Engineer: The starting design is a 67-residue minibinder against Immunity protein 70 from Pseudomonadota.

Target: MAVGLTVGSITNELGAPSFVHSFFSTISAHCEPDGWGSQFPHLMNELYQGRLPHGNALLALGELRLAKATLSKLPPSAVVWDIENREVRPPWGNNIASHITSLGNYFVTSSGRDVFDVLERALAASAEERRDAVLQ

Starting design: MSELEEFYEFVKKEKREDVSGTYLIFLKELIKKAKDLDELVKLVEKNWGKKGKEQFKIYLEDFLKKR

The predicted pose of the binder on its target:
Amino acid sequence: MAVGLTVGSITNELGAPSFVHSFFSTISAHCEPDGWGSQFPHLMNELYQGRLPHGNALLALGELRLAKATLSKLPPSAVVWDIENREVRPPWGNNIASHITSLGNYFVTSSGRDVFDVLERALAASAEERRDAVLQ
Amino acid sequence: MSELEEFYEFVKKEKREDVSGTYLIFLKELIKKAKDLDELVKLVEKNWGKKGKEQFKIYLEDFLKKR
């Protein structure tokens, strides 16, 4: 079953659990040299763990923007598919695609939306509407 | 539409919960280079390797069973 991100009555489908894990794995591997959640606790220890309190949504949004900035400087080959099993690779390995130029635009939902954009909009809505963000 | 286009749409619609948009983007890149499904299988193995071909073959087999 695909993982979805729900804020209030709106759910955005992200993708398979392994794909969603690859997104957070890649962020942690490149942004968190001191370990999971050491730099982005609201993304890694709250949102990814299933629920982000709306009071922390703007903090998570700030973390997300920093993660995107870092990943946008990295080639697609730097993806970390599973931080707990570094030998695991995506099906396409290190191949290139014309529209994927960095890790900043690498992660696309099954409906064709940029994962960073979906999360950014959802976190902004969470703060505005005072509704927790639920990832499941 | 071509058999390649039918396969792509099958994966996009019927395997939505198994794949990502990123998978579909990479799959589309190979489909653009292939003449037919037989050539696509060869391109998947050449470019994605044996392990990447394993997941792809499951989708291809499911598509062919429904066609």

How does it sit?

Analyst: The structures and effects on binding are all computed, so take them as presumably sensible estimates rather than measurements.

The binder's second helix lies against the target's loops. At its start, Gly21 makes backbone hydrogen bonds to target Val108 and Thr109, and Thr22 bonds to the backbone of target Tyr106 and Val108. Binder Tyr23 and Trp48 rest against target Pro91 and Trp92, while binder Ile25 and Phe26 meet at target Ile100. Binder Arg16 forms a salt bridge with target Glu13.

Engineer: What does the substitution Q55E do?

Analyst: Binder Gln55, in the fourth helix, only grazes target Pro91. Predicted affinity rises, and Q55E is carried forward. Glu55 grazes the same proline, so the contacts don't explain the gain.

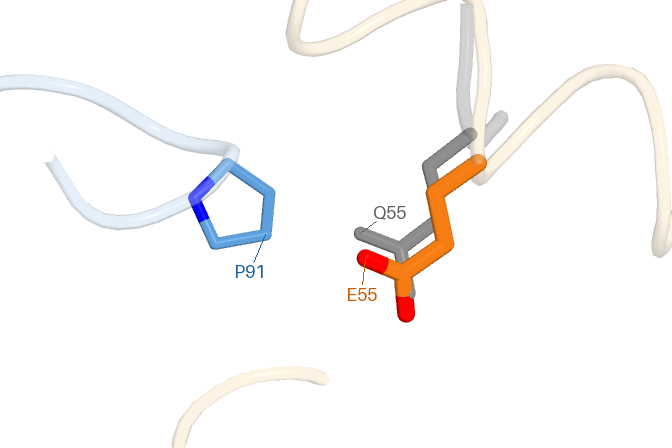
Q55E near target Pro91, with the old side chain gray, the new one orange and the target's residues blue. Dashes in these pictures mark polar contacts in a single prediction; only those that persist from model to model count as bonds in the text.

Engineer: And F26N on that background?

Analyst: Binder Phe26 nestles among target Trp92, Asn95, Ile96, Ala97 and Ile100. This mutant ranks lower and is dropped. Asn26 keeps Trp92 and Ile96 and bonds to the backbone of Ala97, while binder Glu29 loses its hydrogen bond to target Ser98. A small amide probably covers this largely nonpolar patch less well than a ring.

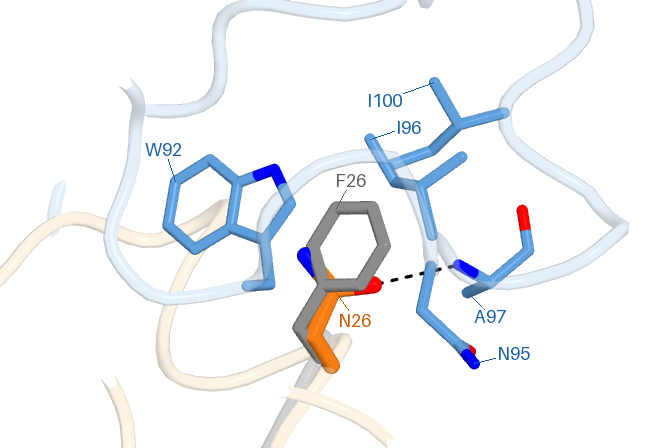
F26N with target Trp92, Asn95, Ile96, Ala97 and Ile100.

Engineer: What about V19M with I25E?

Analyst: Binder Val19, in the loop before the second helix, brushes target Gly15, Ala16 and Ser110, and binder Ile25 lies against target Ile100 and Val108. Predicted affinity falls sharply, so neither is kept. The mutant cannot be placed reliably. A charge against nonpolar side chains may be costly, but the methionine could also contribute.

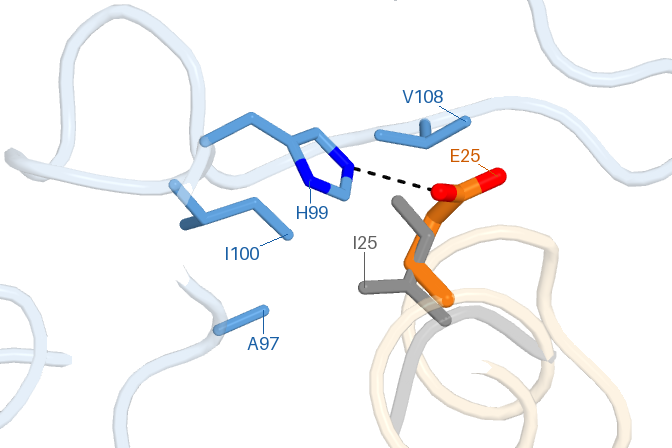
I25E with target Ala97, His99, Ile100 and Val108.

Engineer: How do E17R and E55G fare together?

Analyst: Binder Glu17, in the first helix, touches target Met1 and Ala2, with a backbone hydrogen bond to the latter. Binder Glu55 skims target Pro91. The pair is predicted to be harmful and is set aside. Neither new residue holds a steady contact, and although binder Asp18 takes up target Met1 and Ala2, binder Arg16 loses its salt bridge. That loss may contribute, but can't be assigned to either substitution.

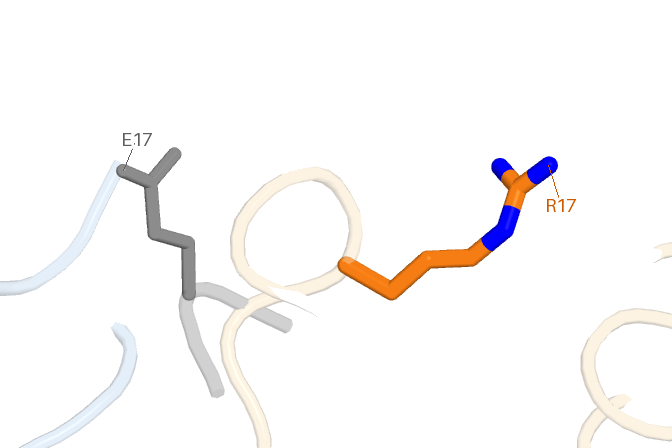
E17R, with the old binder laid onto the new pose and no target residue close enough to draw.

Engineer: What happens with V19I and I25V?

Analyst: These again replace the lightly touching Val19 and the Ile25 that meets target Ile100 and Val108. The mutant ranks far below the best design so far, and its pose is uncertain. Both substitutions preserve nonpolar character, so size or shape seems to matter at one or both positions.

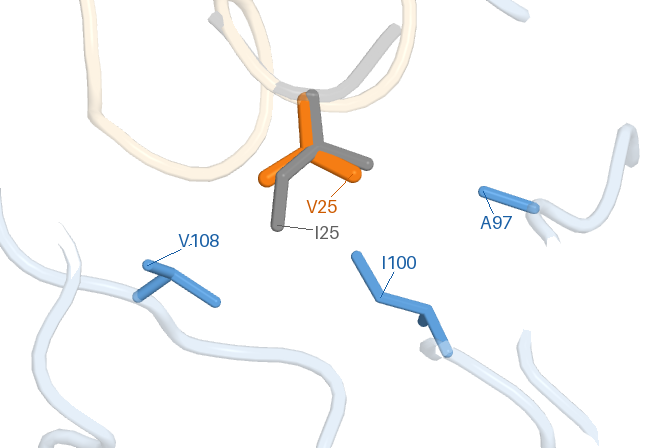
I25V with target Ala97, Ile100 and Val108.

Engineer: And W48V?

Analyst: Binder Trp48, in the third helix, leans on target Pro91 and Trp92. Predicted affinity falls steeply, so tryptophan stays. Val48 reaches only Trp92, and other contacts shift, with binder Thr22 no longer lying against target Tyr106. The broad indole probably helps seat the binder in a way valine cannot.

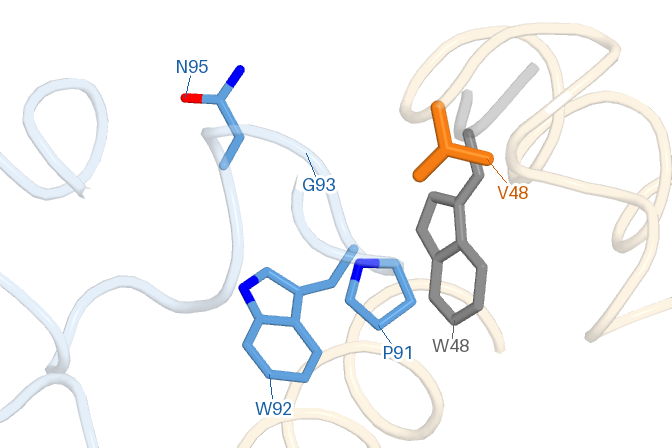
W48V with target Pro91, Trp92, Gly93 and Asn95.

Engineer: What comes of T22L with F26S?

Analyst: Besides its hydrogen bonds, binder Thr22 contacts target Trp92 and Tyr106, while binder Phe26 covers the patch from target Trp92 to Ile100. The combination is predicted to be very harmful and is discarded. No dependable pose emerges. Leucine lacks threonine's hydroxyl and serine lacks the ring, and either loss could be responsible.

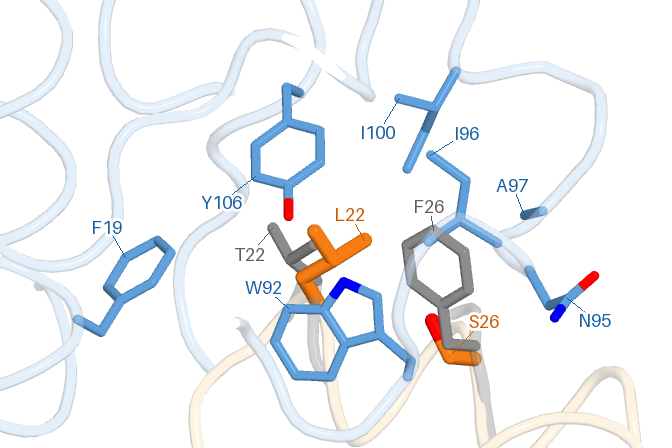
T22L and F26S with target residues including Trp92, Ile96, Ile100 and Tyr106.

Engineer: How about F26Y with K32D?

Analyst: Phe26 occupies that same patch, and binder Lys32, farther along the helix, has no lasting target contact. This mutant ranks higher, so both substitutions join Q55E. Tyr26 retains the ring's contacts, reaches target Tyr106 and hydrogen-bonds to the backbone of target Asn95. Asp32 makes no steady contact, which makes tyrosine the likelier cause, though this pair doesn't isolate it.

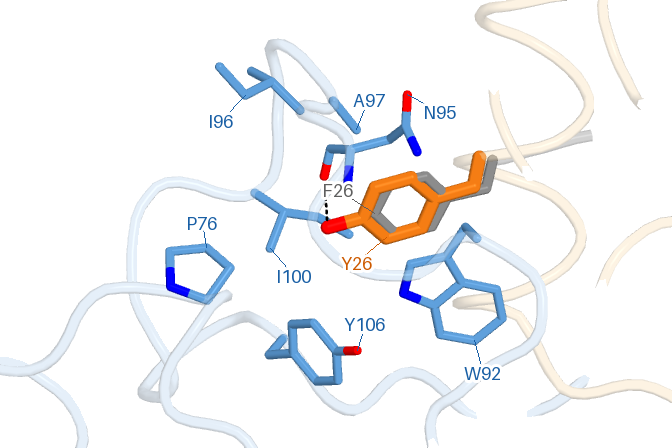
F26Y with target residues including Pro76, Trp92, Asn95 and Tyr106.

Engineer: From there, what do Y26N and E61K do?

Analyst: Binder Tyr26 spans the patch and bonds to target Asn95, while binder Glu61, in the fourth helix, is off the interface. Predicted affinity falls a long way, and both are dropped. Asn26 touches target Trp92 and Ile96 and bonds to the Ala97 backbone, but misses Ile100 and Tyr106. Lys61 finds no partner, so lost packing is the likelier explanation.

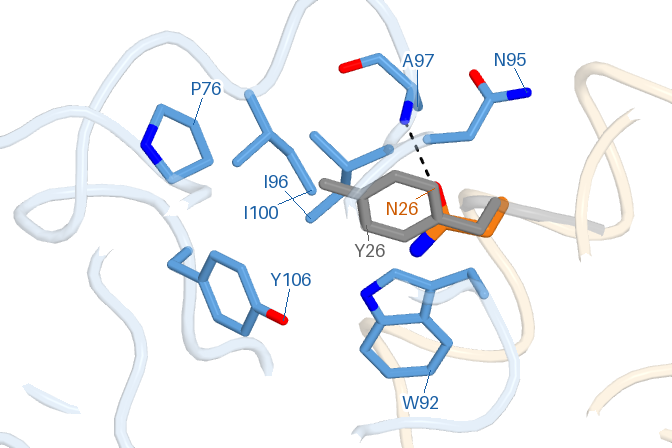
Y26N with target residues including Trp92, Ile96 and Ala97.

Engineer: And Y26Q with E55Q?

Analyst: This replaces the same tyrosine and reverts Glu55, at the edge of target Pro91. The mutant ranks much lower and isn't kept. Gln26 bonds to the backbone of target Asn95 and Ala97 but doesn't reach Ile100 or Tyr106, and Gln55 has no stable contact. Hydrogen bonds apparently can't stand in for the ring, although the reversion may cost something too.

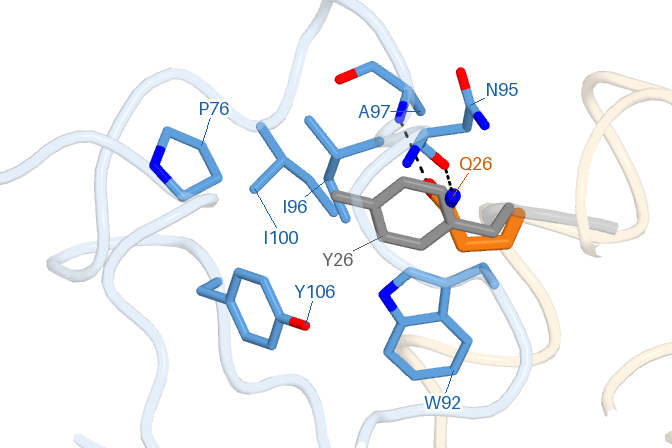
Y26Q with target residues including Trp92, Asn95 and Ala97.

Engineer: What if Y26N comes with K65S?

Analyst: Binder Lys65, in the fourth helix, doesn't engage the target, whereas Tyr26 fills the patch beside target Trp92. The pair is predicted to be strongly harmful, leaving the best design so far unchanged. Asn26 makes the same reduced contacts as before, and Ser65 makes no steady ones. Binder Ile25 picks up target His99, seemingly too little to compensate.

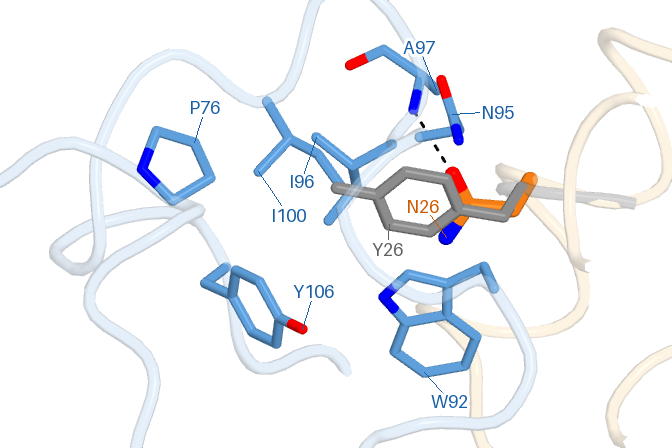
Y26N with target residues including Ile96, Ile100 and Tyr106.

Engineer: What about G21Y and N47S?

Analyst: Binder Gly21 bonds backbone to backbone with target Val108 and Thr109, and the backbone of binder Asn47, in the third helix, bonds to target Asn95. There is a large fall in predicted affinity, so neither survives. The pose is unresolved. A bulky side chain at 21 could obstruct the close approach of the backbones, but N47S isn't cleared.

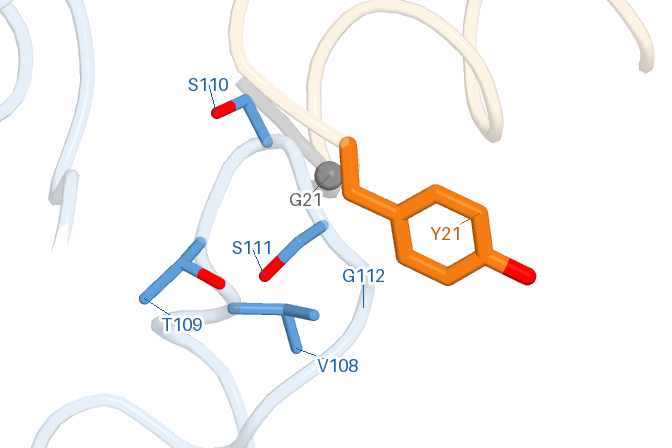
G21Y with target Val108, Thr109, Ser110, Ser111 and Gly112.

Engineer: And Y26N alone?

Analyst: Tyr26 contacts target Trp92, Asn95, Ile96, Ala97, Ile100 and Tyr106. The single mutant ranks far lower, and tyrosine remains. Asn26 again manages only Trp92, Ile96 and a bond to the Ala97 backbone. This substitution is thus enough to account for the falls seen alongside E61K and K65S.

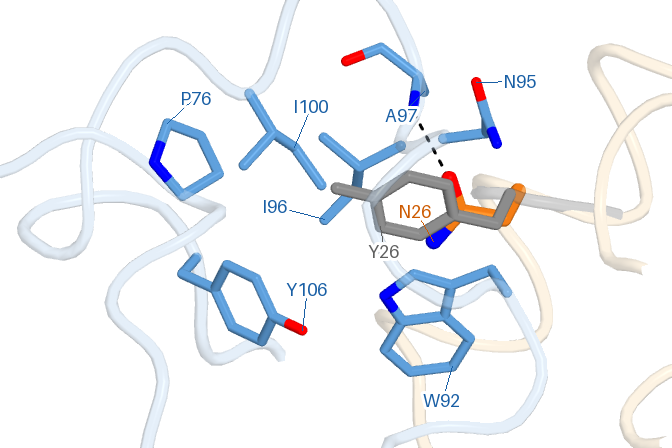
Y26N with target residues including Trp92, Asn95, Ala97 and Tyr106.

Engineer: How does G21I with T22W compare?

Analyst: Together, binder Gly21 and Thr22 hydrogen-bond to the backbone of target Tyr106, Val108 and Thr109. Replacing them is predicted to be severely harmful, so both stay. The mutant has no trustworthy placement. Added bulk plausibly crowds this junction, and the threonine hydroxyl is gone too, but the effects can't be separated.

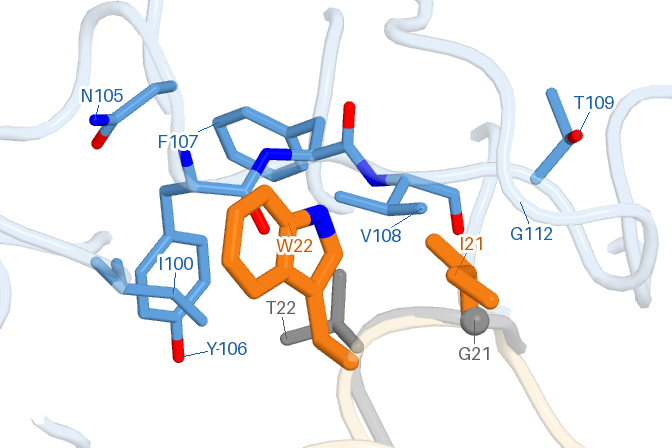
T22W and G21I laid onto the earlier design's pose, with target residues including Tyr106, Phe107, Val108 and Thr109.

Engineer: What does S20E do?

Analyst: Binder Ser20, in the loop just before Gly21, sits against target Phe19. Predicted affinity falls greatly, and serine is retained. With no reliable pose, the new contacts are unknown. A longer, charged side chain probably fits poorly beside that aromatic ring.

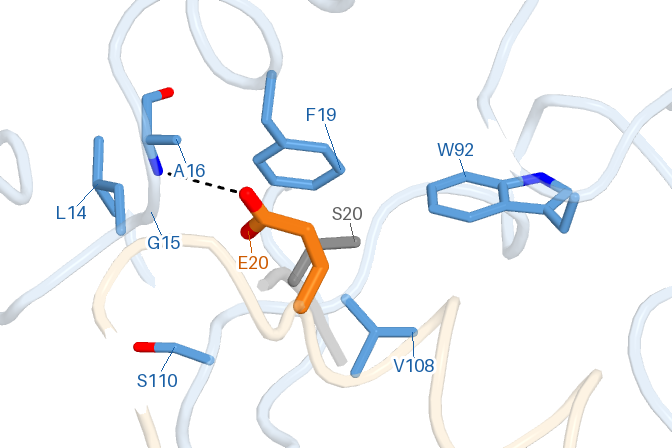
S20E with target residues including Ala16, Phe19, Trp92 and Val108.

Engineer: And Y26F with E29M?

Analyst: Binder Tyr26 bonds to target Asn95 from within its patch. A turn along the helix, binder Glu29 touches target Ala97 and bonds to the side chain and backbone of target Ser98. This mutant ranks much lower and is abandoned. Its position on the target is unclear. Both substitutions remove hydrogen-bonding groups facing the same target loop, so either or both may matter.

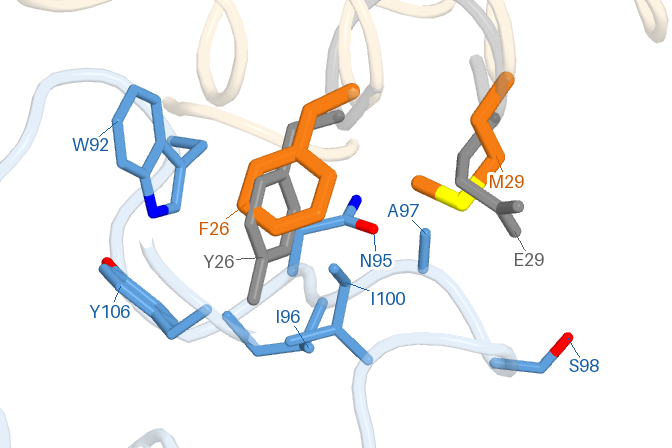
Y26F and E29M with target residues including Asn95, Ala97 and Ser98.

Engineer: What about K15H with I31V?

Analyst: Neither binder Lys15, in the first helix, nor Ile31, in the second, holds a target contact. Predicted affinity rises, and both substitutions are carried forward. His15 and Val31 also stay off the interface, so the contacts offer no explanation.

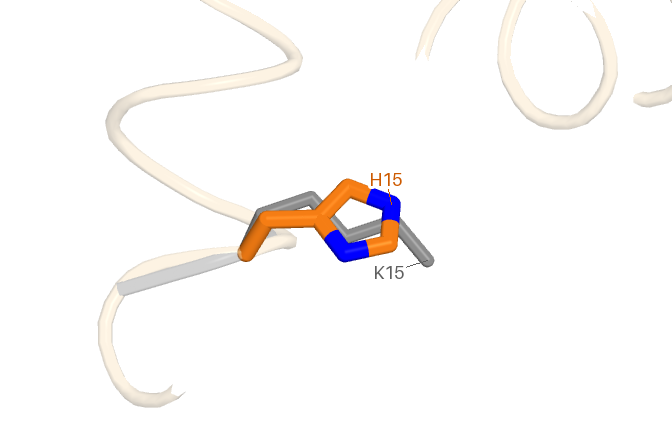
K15H, with no target residue close enough to draw.

Engineer: And Y26F alone on that background?

Analyst: Binder Tyr26 still covers its patch, touches target Tyr106 and bonds to the backbone of target Asn95. The substitution is predicted to be very harmful and is rejected. Phe26 keeps the other contacts but loses those with Tyr106 and the Asn95 backbone. This isolates the hydroxyl, which probably fixes the ring against the loop.

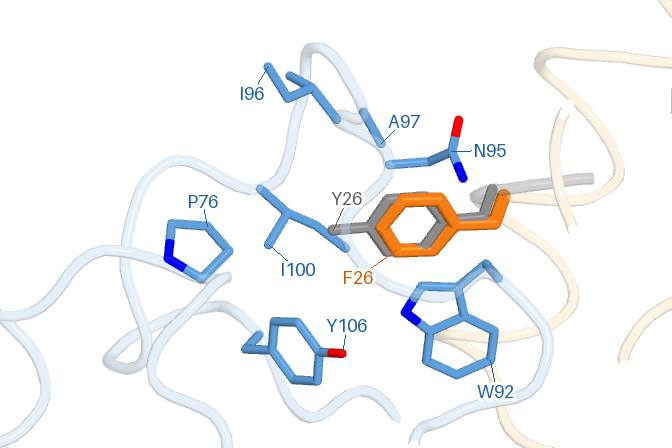
Y26F with target residues including Pro76, Trp92, Asn95 and Tyr106.

Engineer: Which design is best overall?

Analyst: The one carrying K15H, F26Y, I31V, K32D and Q55E. It ranks far higher than the start, and its interface is predicted with confidence.

Final design: MSELEEFYEFVKKEHREDVSGTYLIYLKELVDKAKDLDELVKLVEKNWGKKGKEEFKIYLEDFLKKR

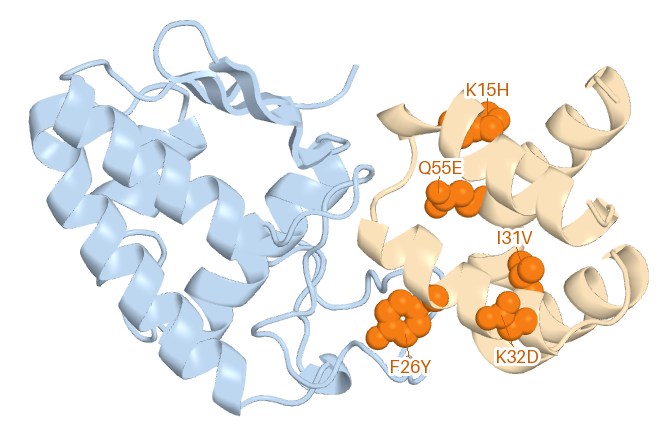
The whole final complex, with the target pale blue, the binder pale orange and side chains that differ from the start as orange spheres.

Engineer: So what does this target want from a binder?

Analyst: The predictions favor tyrosine at binder position 26, with a ring to cover target Trp92, Ile96 and Ile100 and a hydroxyl to reach the Asn95 backbone. Phenylalanine and the amides each appear to do only part of that job. They also favor a large aromatic, tryptophan, at 48 against target Pro91 and Trp92, and a small serine at 20 beside target Phe19.

Less directly, since the evidence comes from paired substitutions, they favor binder Gly21 and Thr22 against the target backbone, Val19 in the loop, Ile25 on target Ile100 and Val108, Glu29 at target Ser98, and an intact salt bridge from binder Arg16 to target Glu13. Glu55 and the pair His15 and Val31 are predicted to help without a clear structural reason.

What the predictions disfavor is bulk or charge where the binder's loop enters its second helix, shrinking the aromatic side chains at 26 and 48, and gaining hydrogen bonds at the expense of nonpolar packing.